Q: The target is a DUF6898 domain-containing protein from an Alphaproteobacteria bacterium: MPRERGTSGKEYLVEFIVQGAYVRVAAIDPDTGTEAIAVGAASASKEELRRLAVRKLEYVLAKKKGEPPKGDRGELV

The starting nanobody, numbered sequentially like the target, is: EVQLVESGGGLVQTGDSLRLSCAASGSISGASLLAWFRQAPGKQRELVARVRGGGDEKYADFAKVRFTISRDTAKQTVYLQMSSLRPEDTAVYYCAVRVGGESYWGQGTQVTVSS

Modelled complex:
């Protein structure tokens, strides 16, 4: 079944790195390169870890949007 | 499940060109995202270039003029053409693909640019 991603249908890259009993999950915004990390037990649900990492990434991206007004900045012009 | 293997890295001199390849073990024609990242020693991983399923491309500022992302769907391969290489381009280059709602990463290929 197709699943909608969080904000605006944005797609992220996700990387799982097993480190012994733990898994490090990176979610990466391919538009900015911004990355957020979640860590969980290697036995934890892969889907839950992915969702946590994406939620953290979206929080970081939202904070970046809140600092400078990105919609009217000259970087687009 | 898709496996990605990067190749084409090596030691080159300032001003040289290099083409990186990323061979996929399965089809990438339905991929929603193809991308290259790099990581230099002591630095965070950074985007080099990515293309979305609809063809929309984005390059990092350092890559906009000198690098080109492309694909050959018949060969299930993603490319990064790099020209006018500089010592600051020295890094491990990683290929990433998103297909079927899953993300896949290669193990990287080293590019070293000497002066």
């Amino acid at each position: 079944m197709p699943r909608e991603r969080g904000t605006s249908g944005k797609e992220y890259l996700v990387e799982f790195i097993v480190q012994g009993a733990y898994v490090r999950v990176a979610a990466i915004d391919p538009d900015t390169g911004t990355e957020a990390i979640a860590v969980g037990a290697a036995s934890a649900s892969k889907e839950e870890l992915r969702r946590l990492a994406v939620r953290k990434l979206e929080y970081v991206l939202a904070k970046k949007k809140g600092e400078p007004p990105k919609g009217d900045r000259g970087e687009l012009v | 499940e898709v496996q990605l293997v990067e190749s084409g890295g090596g030691l080159v001199q300032t001003g040289d060109s290099l083409r990186l390849s990323c061979a996929a073990s399965g089809s990438i024609s339905g991929a929603s995202l193809l991308a290259w990242f790099r990581q230099a020693p002591g630095k965070q991983r950074e985007l080099v270039a990515r293309v979305r399923g609809g063809g929309d491309e984005k390059y990092a500022d350092f890559a906009k003029v000198r690098f080109t992302i492309s694909r050959d769907t018949a060969k299930q391969t993603v490319y990064l053409q790099m020209s006018s290489l500089r010592p600051e381009d020295t890094a491990v280059y990683y290929c990433a693909v998103r297909v079927g709602g899953e993300s896949y990463w290669g193990q990287g290929t080293q590019v070293t640019v000497s002066s």

A: All structures and binding effects here are model predictions, so experiments might show something different.

Q: Does the binder with L34→A in CDR1 and E102→F in CDR3 bind less well than the starting design?

A: No, it is predicted to bind better, and both replacements carry forward. Position 34 has no stable target contact either way, and F102 gives up a salt bridge to target R50, so the contacts don't explain the gain.

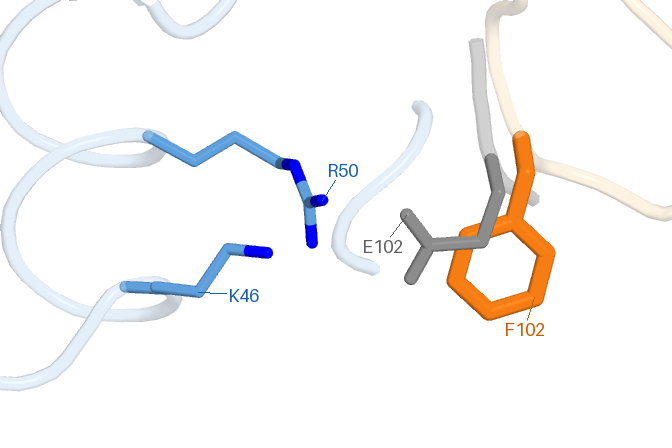
E102→F is shown with target K46 and R50, with the old side chain gray, the new orange and target residues blue. These views use one predicted model apiece and draw its polar contacts as dashes; the text goes by what most predictions agree on, which may be fewer bonds.

Q: Do L33→G in CDR1, R52→L in CDR2 and G101→R in CDR3 make it a weaker binder?

A: Yes, far weaker in the prediction, with no reliable pose. In the best design so far, L33 rests against target L13 and P30, R52 pairs with target D31, and G101 grazes target E4. Removing both a hydrophobic contact and a salt bridge may be too costly.

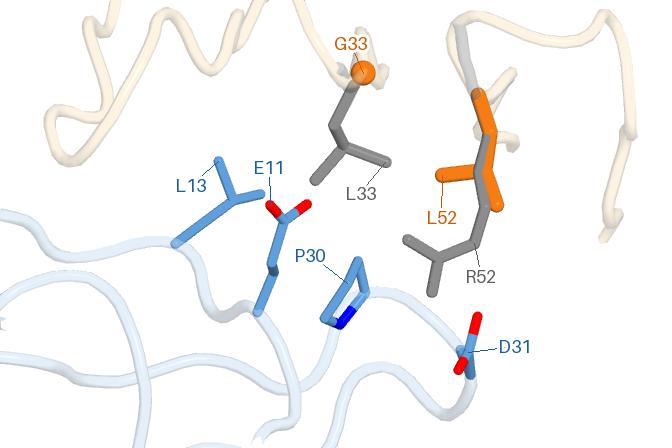
R52→L and L33→G are overlaid on the earlier pose, with target E11, L13, P30 and D31.

Q: Is binding lost with R52→M and, in CDR3, S103→R?

A: Yes, predicted binding declines sharply, and no convincing complex forms. Methionine cannot keep the salt bridge to target D31. Arginine may be too bulky where S103 fits against target L13 and V14 and hydrogen-bonds to the V14 backbone.

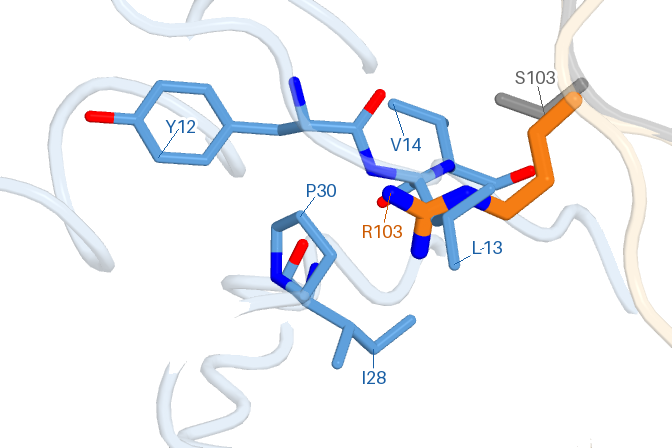
S103→R is overlaid on the earlier pose, with target Y12, L13, V14, I28 and P30.

Q: Does the variant with G101→N and S103→M bind less well?

A: Yes, it is expected to bind far less well, and its placement is uncertain. Losing serine's fit against target V14 is a plausible cause, though this step cannot separate the two replacements.

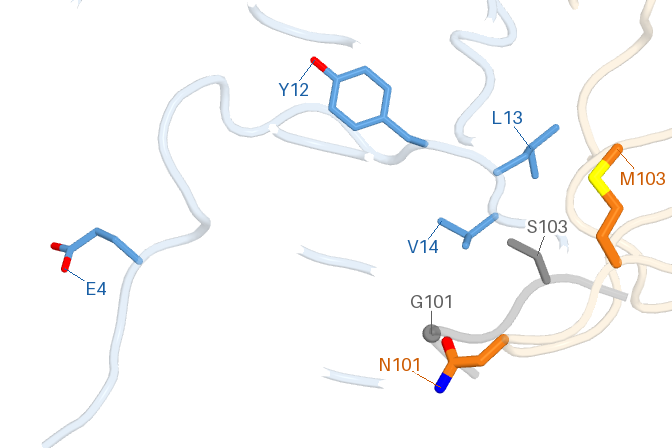
S103→M and G101→N appear with target E4, Y12, L13 and V14.

Q: Might S32→N in CDR1, D56→S in CDR2 and R98→I in CDR3 weaken the binder?

A: It is predicted to be about equivalent, so none is kept. N32 preserves a hydrogen bond to target E11, and position 56 makes no lasting contact. I98 trades arginine's salt bridge to target E11 and hydrogen bonds to the target's E4 and Y12 backbone for packing against E11 and L13, perhaps an even exchange.

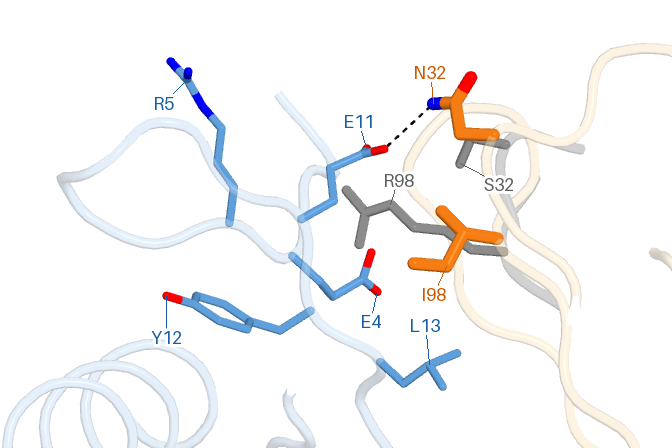
R98→I and S32→N appear with target E4, R5, E11, Y12 and L13.

Q: Is binding lost with A35→I in CDR1 and S103→T?

A: Yes, modelled binding falls steeply. The larger I35 reaches target L13 and P30, but T103 loses the packing and hydrogen bond with target V14, while binder A96 and W105 come off L13. This suggests crowding around that leucine.

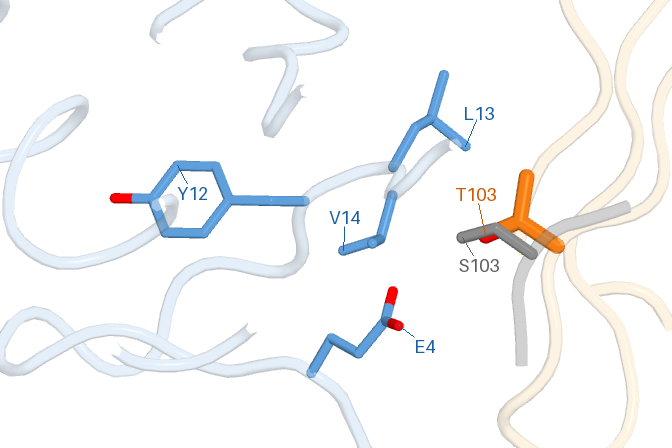
S103→T is shown with target E4, Y12, L13 and V14.

Q: Does the variant with L33→I, A96→L in CDR3 and G101→M bind less well?

A: Yes, far less well, by prediction. I33 and L96 still touch target L13, and I33 adds target E11. However, binder R98 loses its salt bridge, and framework W105 loses its contact with L13 and its hydrogen bond to target V14. Added bulk may displace these neighbours.

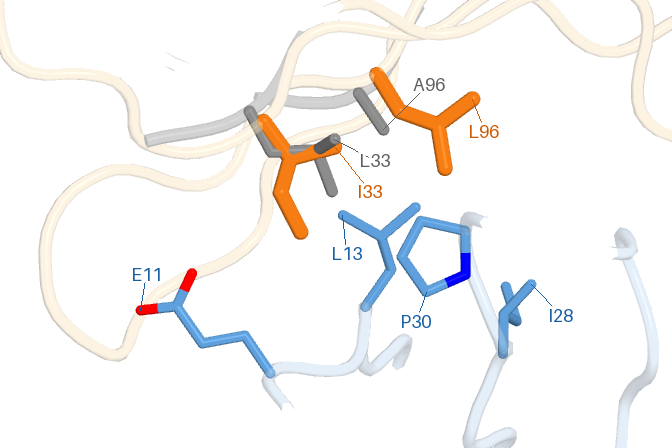
L33→I and A96→L appear with target E11, L13, I28 and P30.

Q: Would A96→T and F102→R make a weaker binder?

A: Yes, a weaker one is predicted. T96 still meets target L13 and R102 picks up target M1, but binder R98 loses its hydrogen bond to the target's Y12 backbone. Polar threonine may suit L13 less well than alanine does.

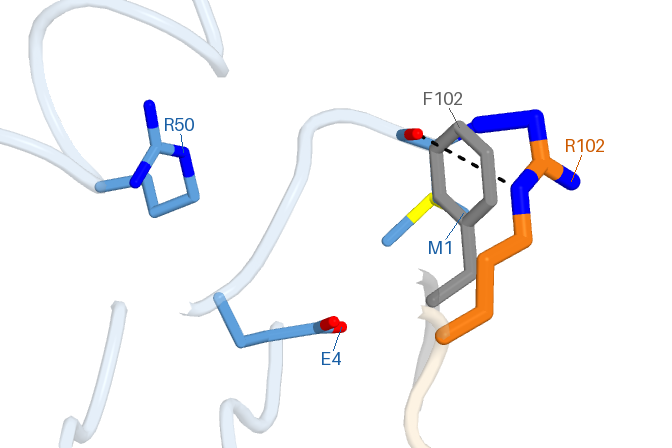
F102→R is shown with target M1, E4 and R50.

Q: Is binding lost with G30→S in CDR1, plus D56→S and E57→I in CDR2?

A: No, predicted binding is roughly preserved, and the best design so far stands. None of these positions engages the target consistently, before or after.

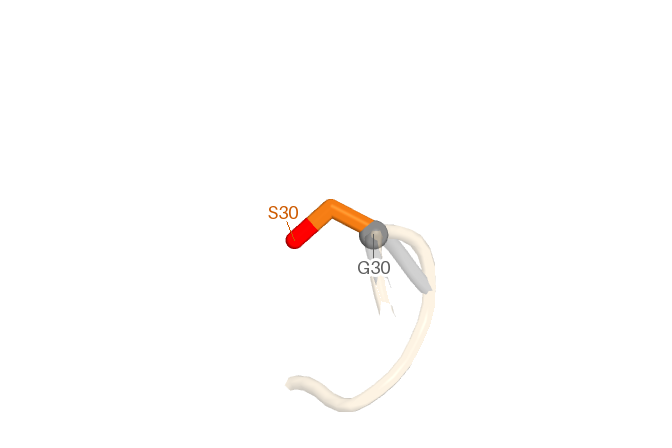
G30→S is shown with the old binder overlaid on the new pose and no target residue near enough to draw.

Q: Does the variant with L33→F, R98→S and S103→A bind less well?

A: Yes, computed binding is far worse, with no dependable pose. Serine cannot replace R98's salt bridge to target E11, alanine lacks S103's hydroxyl, and phenylalanine may fit poorly by target L13 and P30. Any of these could contribute.

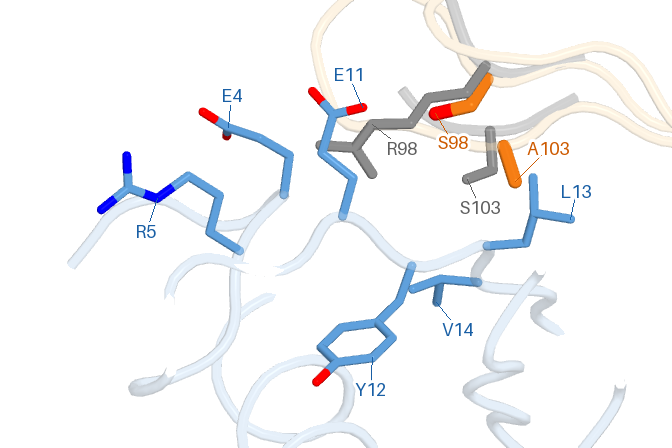
R98→S and S103→A are overlaid on the earlier pose, with target E4, R5, E11, Y12, L13 and V14.

Q: Do V97→L, R98→K and S103→P, all in CDR3, weaken the binder?

A: Yes, it is predicted to be much weaker and cannot be placed reliably. V97 only brushes target L13, and lysine keeps R98's charge. Proline is suspect because it restricts the backbone and cannot donate a hydrogen bond beside target V14, but its effect isn't isolated.

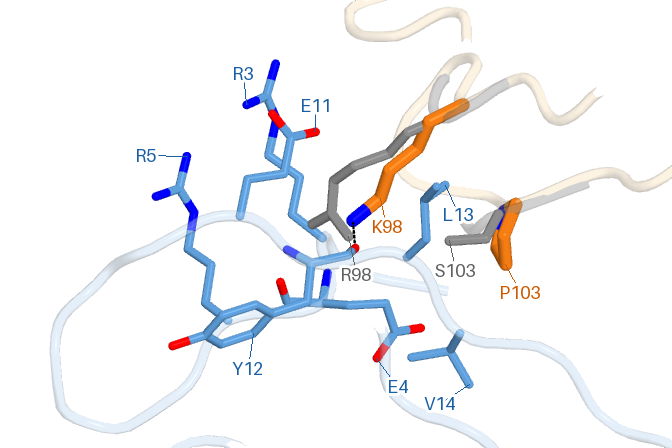
R98→K and S103→P appear with target R3, E4, R5, E11, Y12, L13 and V14.

Q: Is binding lost with R52→K, R98→I and, also in CDR3, V99→L?

A: No, predicted binding improves, and all three carry forward. I98 again exchanges polar bonds for packing against target E11 and L13. K52 merely grazes target D31, losing the salt bridge, and position 99 has no stable contact either way. Isoleucine plausibly suits L13, but its earlier combination comes out level, so it cannot take sole credit.

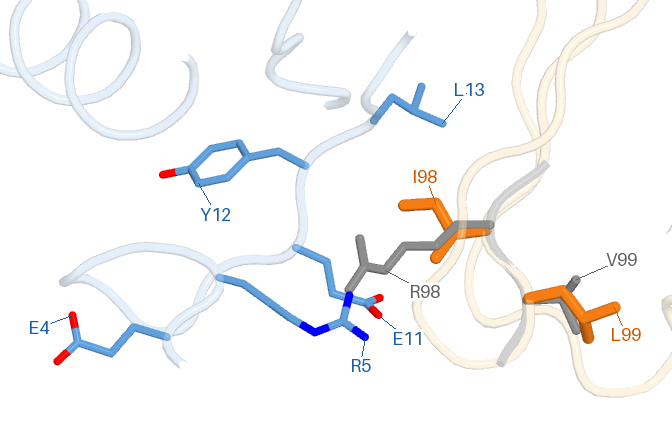
R98→I and V99→L appear with target E4, R5, E11, Y12 and L13.

Q: Does the variant with D56→S and I98→F bind less well than the best design so far?

A: Yes, far less well in the model. F98 lies against target E4 and E11 and leaves L13, although binder K52 gains a salt bridge to target D31. Since D56→S appears in two neutral steps, the aromatic ring is the likelier cause.

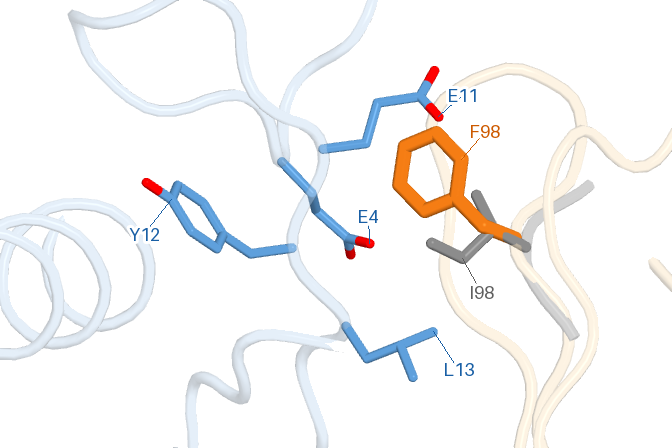
I98→F is shown with target E4, E11, Y12 and L13.

Q: Might S32→A, R50→Y in CDR2 and G101→K make a weaker binder?

A: Yes, a far weaker one is expected, with no trustworthy pose. The replacements remove S32's hydroxyl beside target E11 and binder R50's salt bridge to target D31. They also put a long, charged side chain where G101 skims target E11 and R50.

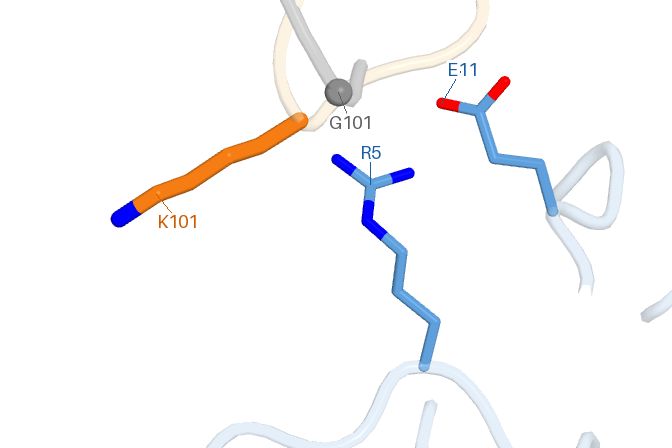
G101→K is overlaid on the earlier pose, with target R5 and E11.

Q: Is binding lost with S32→R and A35→G?

A: Yes, predicted binding drops greatly. R32 turns a hydrogen bond with target E11 into a salt bridge, but G35 loses a light touch on target L13, and binder K58 loses its hydrogen bond to the target's D31 backbone. A new charge pair need not improve the whole interface.

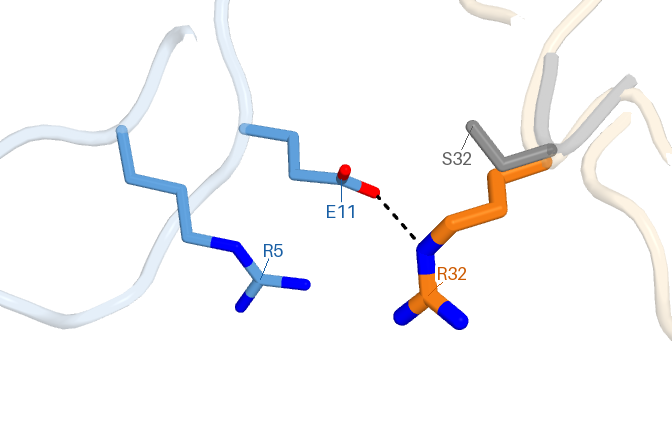
S32→R is shown with target R5 and E11.

Q: Does the variant with K58→V in CDR2 and A96→L bind less well?

A: Yes, it is modelled as binding far less well, without a clear pose. Valine lacks lysine's reach and its amino group for bonding to target D31, while L96 may crowd target L13.

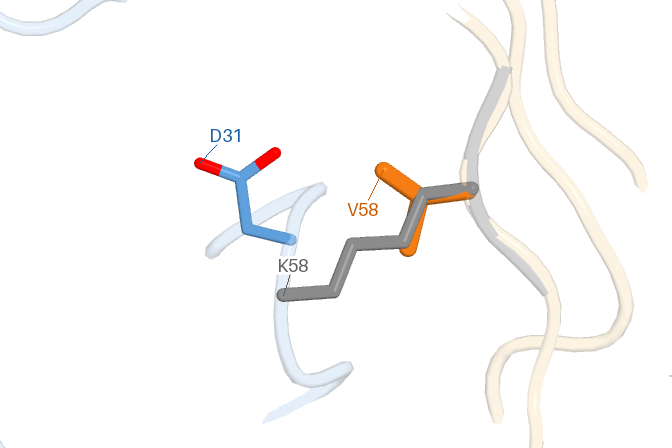
K58→V is overlaid on the earlier pose, with target D31.

Q: Would L33→Q and R50→P weaken the binder?

A: Yes, it is predicted to be far weaker, with its placement unresolved. Glutamine brings a polar group to the hydrophobic target L13 and P30. Proline removes the charge that pairs with target D31 and may distort the binder's strand.

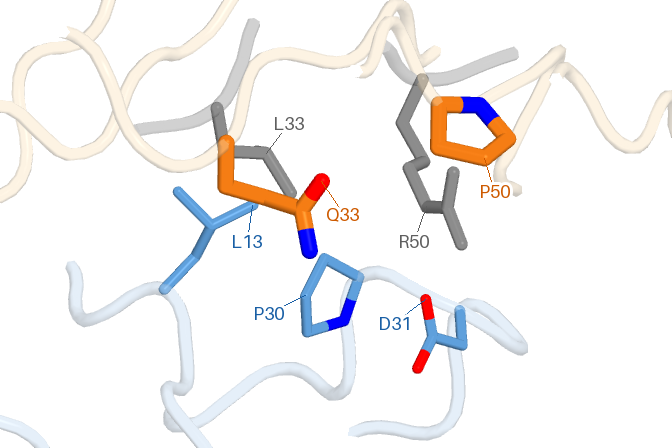
L33→Q and R50→P appear with target L13, P30 and D31.

Q: Which design is best overall?

A: The one carrying L34→A, R52→K, R98→I, V99→L and E102→F. It is predicted to bind far better than the start, with moderate confidence in its interface: EVQLVESGGGLVQTGDSLRLSCAASGSISGASLAAWFRQAPGKQRELVARVKGGGDEKYADFAKVRFTISRDTAKQTVYLQMSSLRPEDTAVYYCAVILGGFSYWGQGTQVTVSS

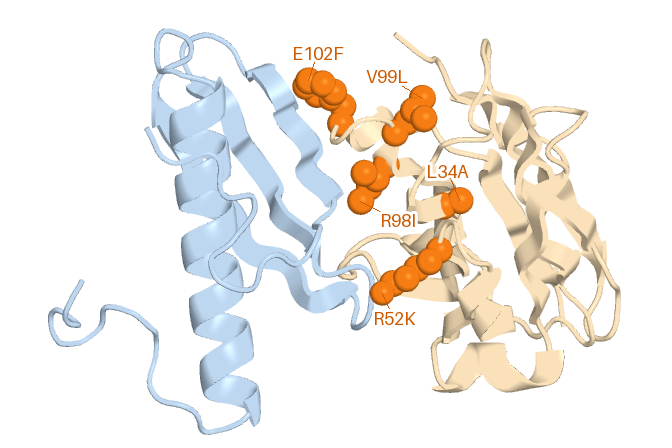
The final complex shows the target in pale blue and the binder in pale orange, with changed side chains as orange spheres.

Q: What does this target want from a binder?

A: The predictions favor close hydrophobic packing around target L13, I28 and P30, supplied by binder L33, F37, A96, I98 and W105. Position 98 accepts isoleucine or arginine, but apparently not phenylalanine. A small residue seems best at 96, and serine at 103, which joins W105 in hydrogen-bonding to the target's V14 backbone.

Around that patch, the favored design meets the target's acidic residues with polar or positive side chains: binder S32 with target E11, binder R45 with target E15 and E35, and binder R50 and K58 with target D31. Binder F37, R45 and W105 are never varied, so their roles rest on contacts alone.

The predictions disfavor designs that replace binder L33, R50 or S103, or enlarge A96, though every such replacement comes with others, so individual blame remains an inference.